Researcher: The target is a polysaccharide biosynthesis domain-containing protein: MVDVDVKNYVNDPNIELQWAIRSYEHAETHFRLLCSVSDLAGLRLTRMDDRIYEEFCKVFPDLDVSLLSEDQLKSPESKALWRDFCNKFSEELEDYNLATLFRLDASKAYDEHNTCVGRLFLLNLHSLSVPRIQFLALEIARNRRGDNKPEVLRQLQ

The starting design is a 63-residue minibinder: MSLFDAFEDRMDEIVKELFKLRRELKSSGSDKEVVMKKIDEFFKKFGGFSPSSRKLLLRFFLQ

The predicted pose of the binder on its target:
Amino acid sequence: MVDVDVKNYVNDPNIELQWAIRSYEHAETHFRLLCSVSDLAGLRLTRMDDRIYEEFCKVFPDLDVSLLSEDQLKSPESKALWRDFCNKFSEELEDYNLATLFRLDASKAYDEHNTCVGRLFLLNLHSLSVPRIQFLALEIARNRRGDNKPEVLRQLQ
Amino acid sequence: MSLFDAFEDRMDEIVKELFKLRRELKSSGSDKEVVMKKIDEFFKKFGGFSPSSRKLLLRFFLQ
């Protein structure tokens, strides 16, 4: 049975709207970062970037992060893999209630056609969060592989 | 569909509508009557939002 506290969060429209707005604001901040940094390949997003990227490459060796498929991301198989992946880092990141978004196409800005909410993971009985780890893995990979191109993204501002 | 899947889908829908609303308000300019009408349409679509949620959304788009 789903925990009563979790159900209250999911069914509270004020909490849902706050999460959506925070997700939107995070996406705007992230996009400004992508436009402002000249060397994204050298950018560190967390102290754990190397470990996140190493594990990402093991679990998703063939995933093309430059253009993601929403249908594939929402498949039961993909959801299970991402939740298992995120769980490997859940005890090491402290901000469990921050909703995150990522773009499907790394060459475009966030908009209603180019955004996806990260896989939801319940880390404990009283906490509900969208996992930052999925966002981090995708964007670290995009940065290190050259998929995030500041010169392209600046033109979309 | 699990509770998490349903919540993810609902969040995805709300977020996409926020981006759509922002784009439409940007193309419409700063007319407060247009902003208010579009915000009311947003609440009709998703329902259940309180007066404090309406105020939050107004602050978000009027800043």

Where do they meet?

Modeller: The binder's first helix lays Phe7, Met11, Val15 and Phe19 along a largely nonpolar target surface that includes Trp19, Ala20, Tyr24, Leu101 and Val117, with salt bridges alongside. Its other two helices and the loop between them cover target Pro13, Asn14, Leu17 and Ile21. All structures and binding changes here are computed predictions, not measurements.

Researcher: Each trial mutates the best binder so far, the reference. What about Met11 to Phe with Ser28 to Arg? Met11 touches target Glu16, Trp19 and Val117; Ser28 has no lasting contact.

Modeller: The pair is predicted to bind better and becomes the reference. Phe11 meets target Trp19, Ala20, Ala99 and Val117, while Arg28 stays unengaged. The ring may fill this nonpolar patch more fully, though neither mutation is tested alone.

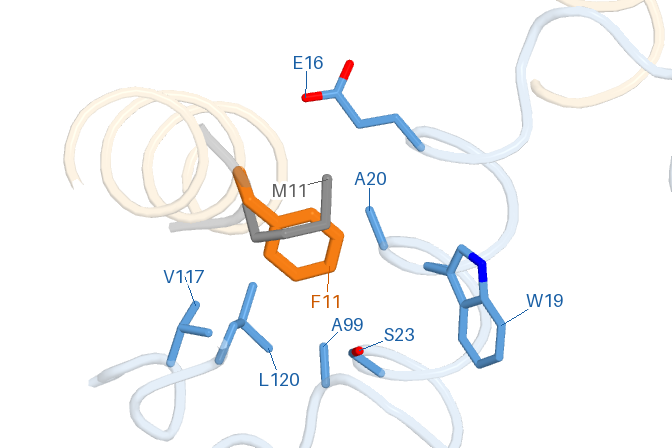
Met11 to Phe near target Trp19, Ala20 and Val117, with the old side chain gray, the new one orange and target residues blue. In every panel, a dashed line is a polar contact in that particular model; the text follows the consensus of the predictions, so the two can differ.

Researcher: And Arg22 to Lys, where the first helix rests against target Tyr24?

Modeller: It is predicted to bind better, so it is carried forward. Lysine keeps both the positive charge and that contact, leaving the gain unexplained.

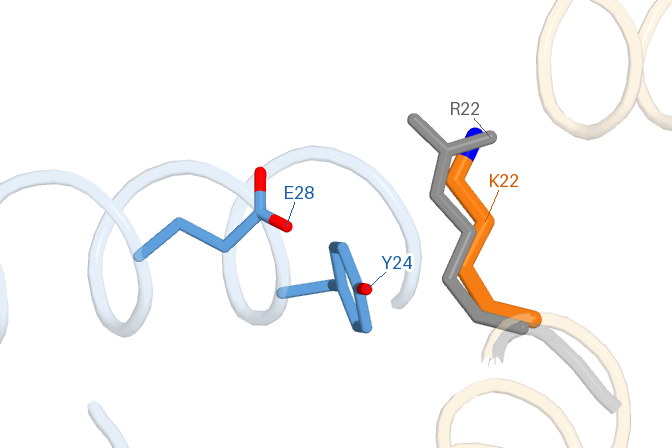
Arg22 to Lys beside target Tyr24 and Glu28.

Researcher: What of Lys16 to Leu with Phe42 to Tyr? Lys16 forms a salt bridge with target Glu70 and touches Glu112; Phe42, in the second helix, touches target Leu17.

Modeller: This design is predicted to bind far worse. Leu16 keeps only target Glu112, and Tyr42 has no stable contact. Losing the salt bridge or adding a hydroxyl near nonpolar packing could be responsible.

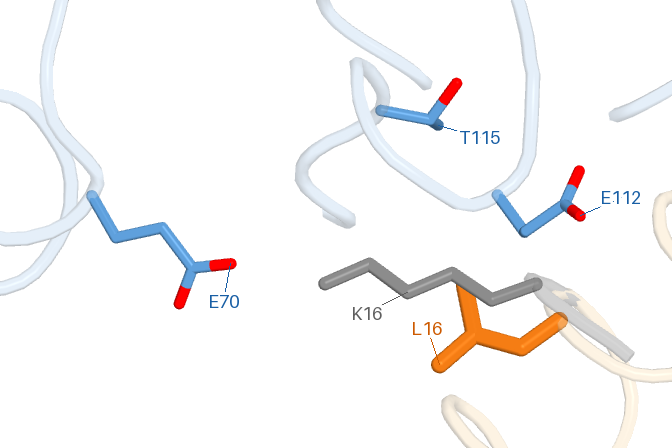
Lys16 to Leu with target Glu70, Glu112 and Thr115.

Researcher: How about Phe4 to Leu with Asp12 to Met? Phe4 contacts target Val6, Phe121 and Leu122. Asp12 touches target Val117, near the similarly charged Glu70.

Modeller: Together they are predicted to bind worse. Leu4 meets target Leu120 and Phe121, and Met12 meets target Thr115, Cys116 and Val117. The charge repulsion goes, but so do the salt bridges from binder Asp9 to target Lys74 and binder Lys16 to target Glu70, which may cost more.

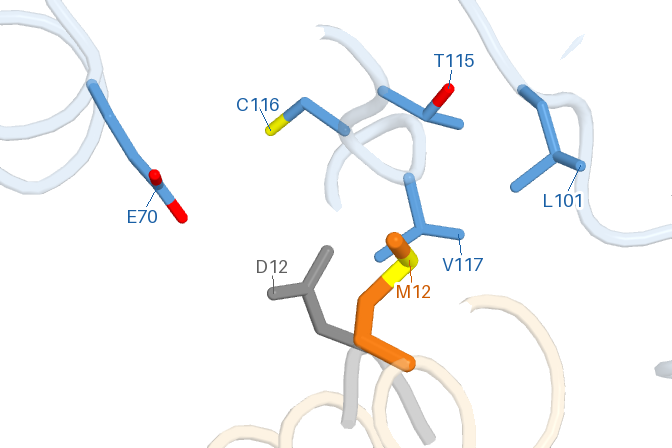
Asp12 to Met near target Glu70, Cys116 and Val117.

Researcher: Ile14, in the first helix, touches target Glu16. What does Ile14 to Met do?

Modeller: Predicted binding is about the same, so the reference stays. Met14 adds target Ala20, perhaps offset by losses elsewhere, including binder Leu56 against target Leu17.

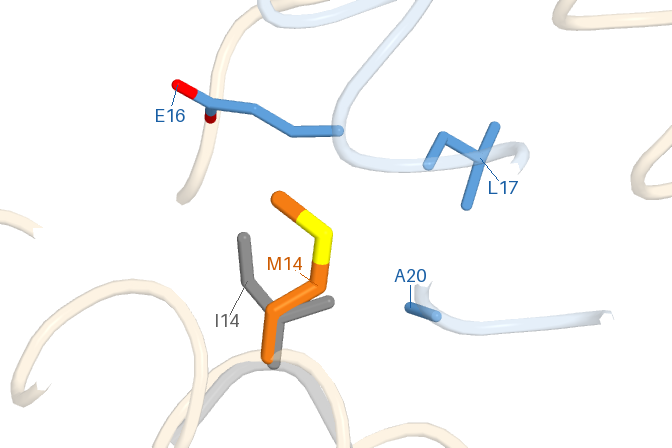
Ile14 to Met beside target Glu16, Leu17 and Ala20.

Researcher: And Ser50 to Pro? This loop serine hydrogen-bonds to target Asn14.

Modeller: The proline version is predicted to bind better and becomes the reference. Pro50 trades that bond for contact with target Pro13, and binder Phe49 gains target Glu16. Proline restricts the backbone, so it may steady the loop in a useful shape.

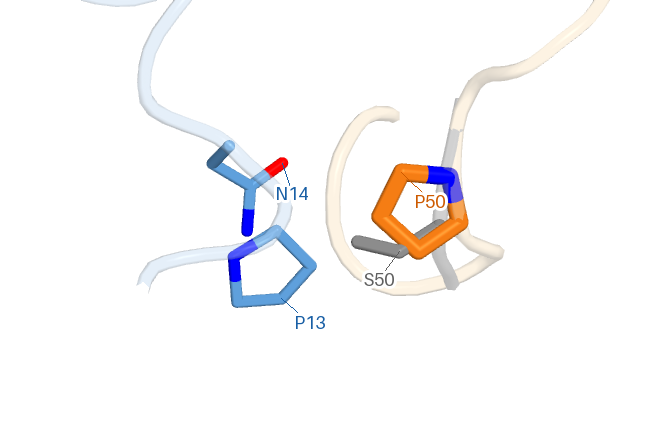
Ser50 to Pro with target Pro13 and Asn14.

Researcher: What about Gln63 to His, at the binder's tip, which grazes target Glu25?

Modeller: It is predicted to bind much as before and is not kept. His63 has no persistent partner; there was probably little to lose.

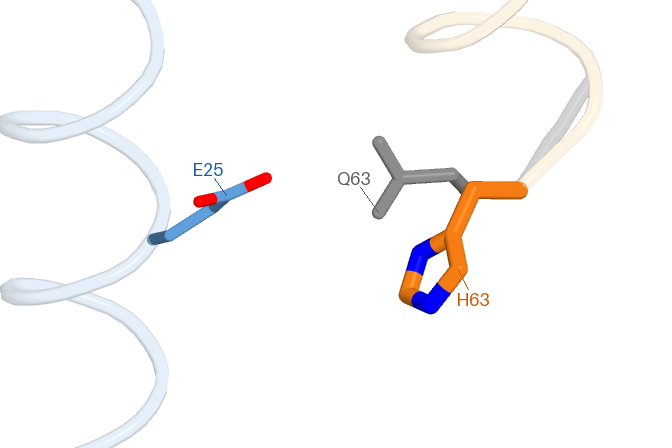
Gln63 to His near target Glu25.

Researcher: And Phe49 to Asp? That loop residue lies against target Glu16 and Leu17.

Modeller: The design is predicted to bind far worse. Asp49 only brushes target Asn14. A short, charged side chain is probably a poor cover for the target's leucine and an unwelcome neighbour for its glutamate.

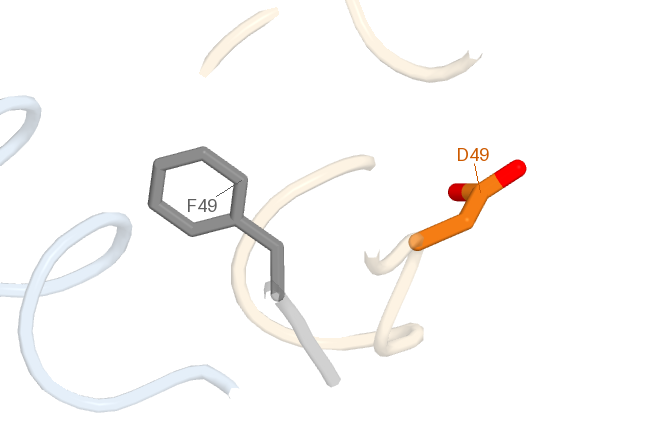
Phe49 to Asp, with the old binder superimposed on the new pose.

Researcher: Leu57, in the third helix, also touches target Leu17. What happens with Leu57 to Lys?

Modeller: Predicted binding is far worse. Lys57 makes no lasting contact, and binder Phe49 loses both its target partners. The charge likely disrupts the nonpolar cluster around target Leu17.

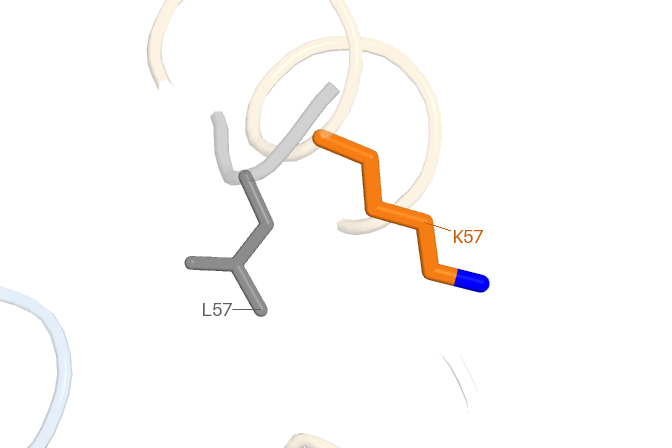
Leu57 to Lys, with the old binder overlaid on the new pose.

Researcher: How about Asp5 to His with Lys22 to Phe? Asp5 pairs with target Lys79, and Lys22 touches target Tyr24.

Modeller: This combination is predicted to bind far worse. His5 loses the salt bridge, while Phe22 still meets the tyrosine. The missing charge pair is a plausible cause, but the two effects cannot be separated.

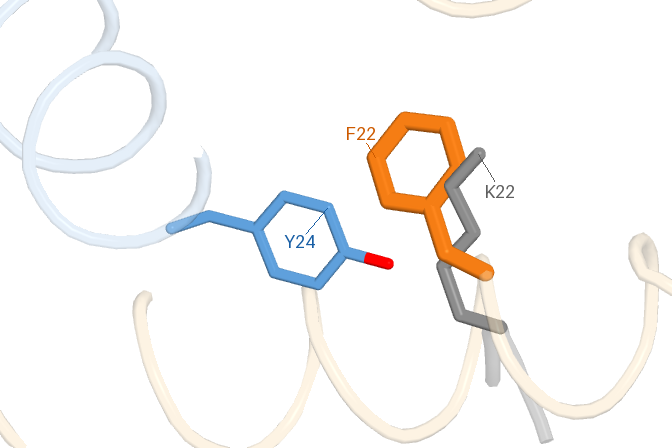
Lys22 to Phe beside target Tyr24.

Researcher: And Leu18 to Phe, where the first helix meets target Ala20 and Ile21?

Modeller: It is predicted to bind about equally well, so leucine stays. The ring keeps both contacts and adds target Leu17 and Tyr24. Leucine may already provide the packing that matters.

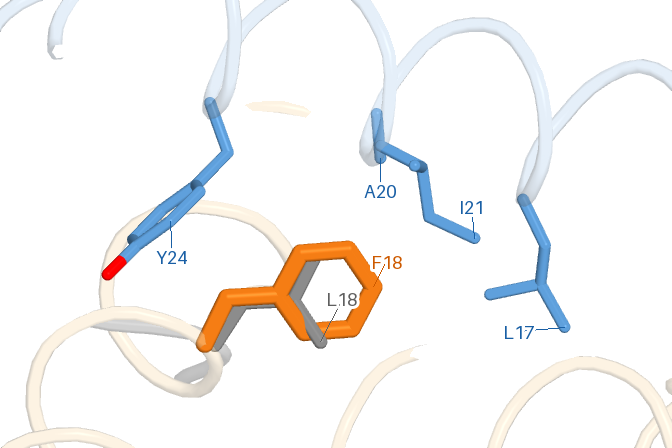
Leu18 to Phe among target Leu17, Ala20, Ile21 and Tyr24.

Researcher: Arg23 forms a salt bridge with target Glu112. What does Arg23 to Asp do?

Modeller: Predicted binding hardly changes, and the reference stands. Asp23 loses the bridge and only skims target Asp111, suggesting that this charge pair contributes little.

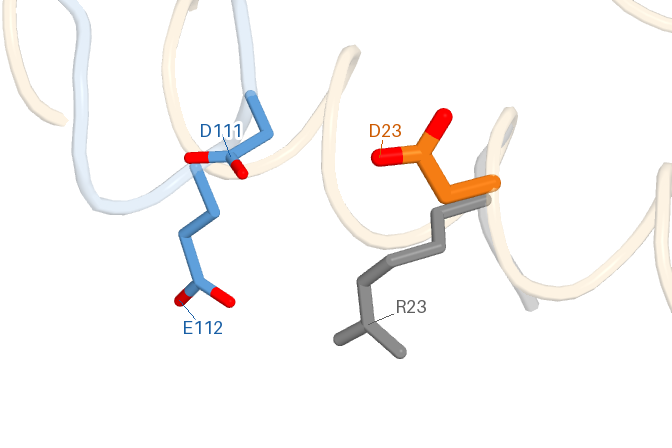
Arg23 to Asp near target Asp111 and Glu112.

Researcher: What about Phe4 to Leu alone? In this reference, Phe4 touches target Phe121.

Modeller: It is predicted to bind about the same and is not adopted. Leu4 meets target Leu120 and Phe121, apparently an adequate nonpolar substitute. That points to Asp12 to Met as the earlier pair's liability, although the reference has since changed.

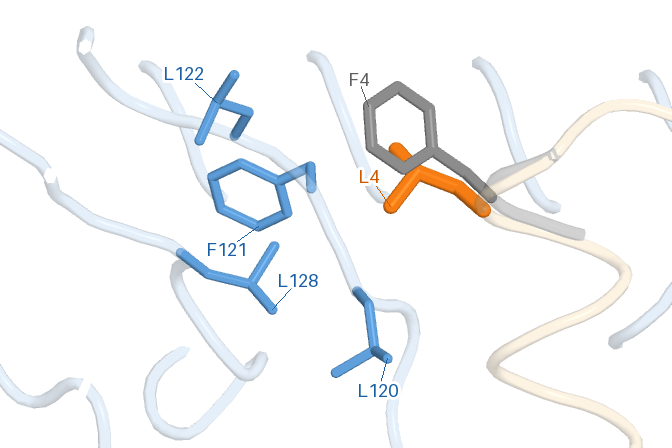
Phe4 to Leu with target Leu120, Phe121 and Leu122.

Researcher: And Leu57 to Ile, at the contact with target Leu17?

Modeller: Predicted binding is essentially level, so Leu57 remains. Unlike lysine, isoleucine preserves the contact, suggesting that nonpolar character matters more here than exact shape.

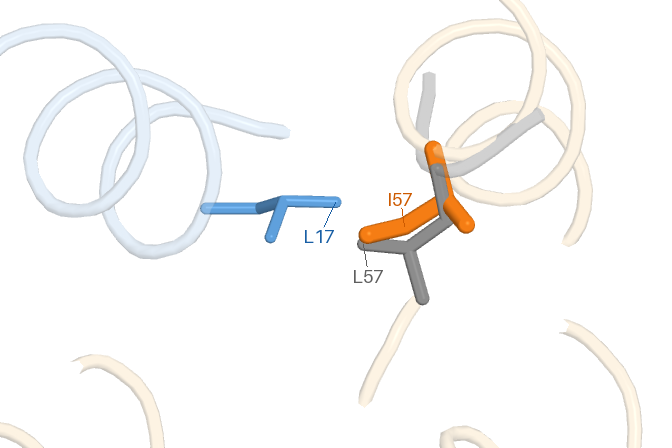
Leu57 to Ile beside target Leu17.

Researcher: Ser52, in the third helix, hydrogen-bonds to target Asn14. How does Ser52 to Met fare?

Modeller: It is predicted to bind worse. Met52 finds no stable partner, and binder Pro50 loses target Pro13. The small hydroxyl side chain probably helps seat the adjoining loop.

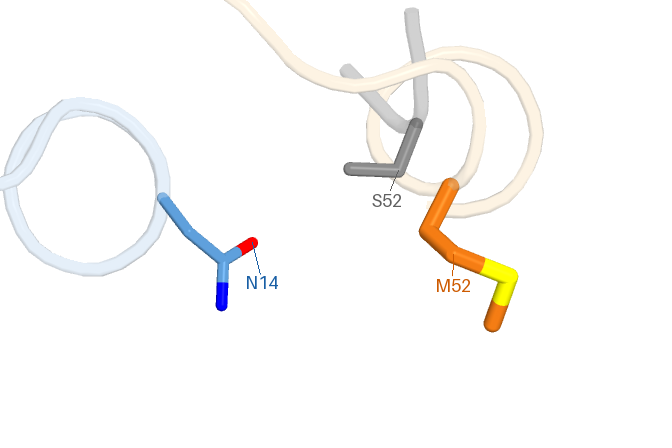
Ser52 to Met near target Asn14.

Researcher: And Phe60 to Leu, further along that helix, against target Ile21 and Tyr24?

Modeller: With leucine, the design is predicted to bind worse. Leu60 keeps both partners and adds target Glu25, but binder Phe49, Pro50 and Ser52 lose contacts. The larger ring may help position this whole segment.

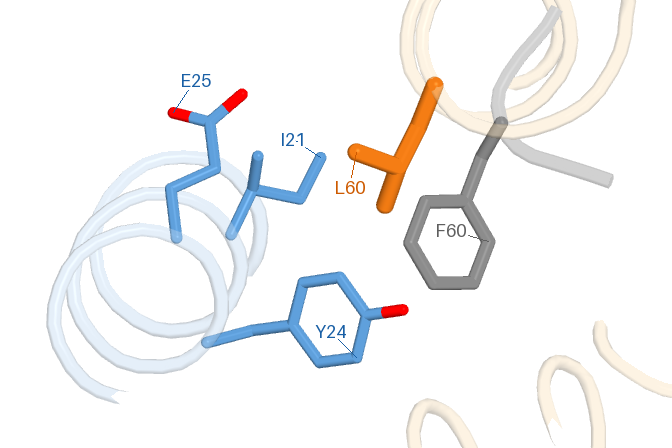
Phe60 to Leu with target Ile21, Tyr24 and Glu25.

Researcher: What about Phe4 to Met, at the contact with target Phe121?

Modeller: It is predicted to bind comparably and is not kept. Met4 touches target Leu122 instead, so this patch seems to accept various nonpolar side chains.

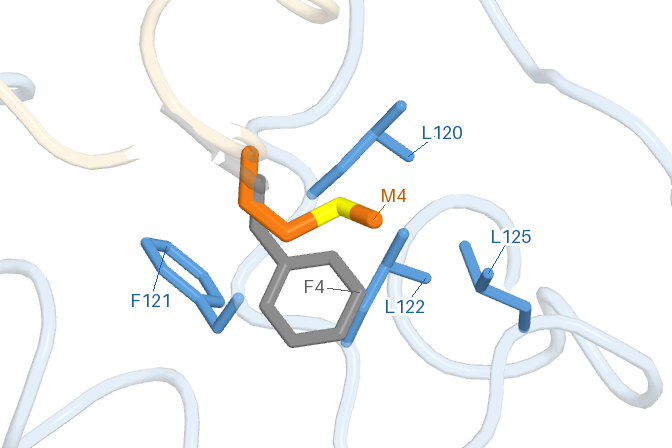
Phe4 to Met near target Leu120, Phe121 and Leu122.

Researcher: Which design is best overall?

Modeller: The one combining Met11 to Phe, Arg22 to Lys, Ser28 to Arg and Ser50 to Pro, which is predicted to bind far better than the start: MSLFDAFEDRFDEIVKELFKLKRELKSRGSDKEVVMKKIDEFFKKFGGFPPSSRKLLLRFFLQ

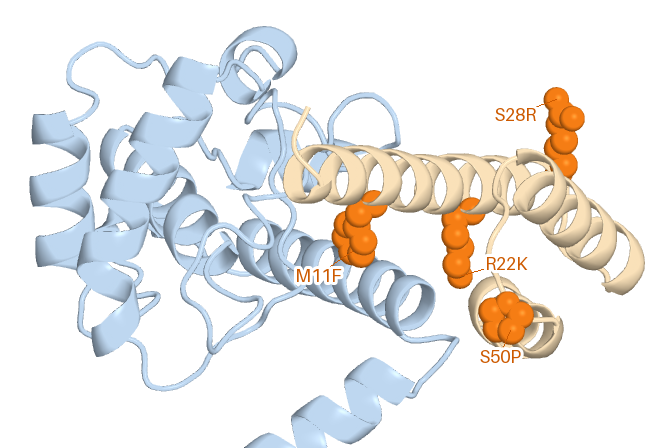
The final complex, with the target pale blue, the binder pale orange and side chains that differ from the start as orange spheres.

Researcher: What does this target want from a binder?

Modeller: The predictions favor a nonpolar first-helix face, with binder Phe7, Phe11, Val15, Leu18 and Phe19 covering the target around Trp19, Ala20 and Leu101, and lysine at binder position 22 against target Tyr24. They also favor nonpolar binder residues at 49 and 57 around target Leu17. Nearby, the binder does best with proline at 50, a small hydrogen-bonding residue at 52 and an aromatic ring at 60.

Binder Asp5, Asp12 and Lys16 look worth keeping, though that evidence comes from paired mutations. Binder positions 4, 14, 18, 23 and 63 tolerate the substitutions tried, without predicted gain. Above all, the predictions argue against placing charge beside target Leu17, or assuming that extra contacts alone improve a design.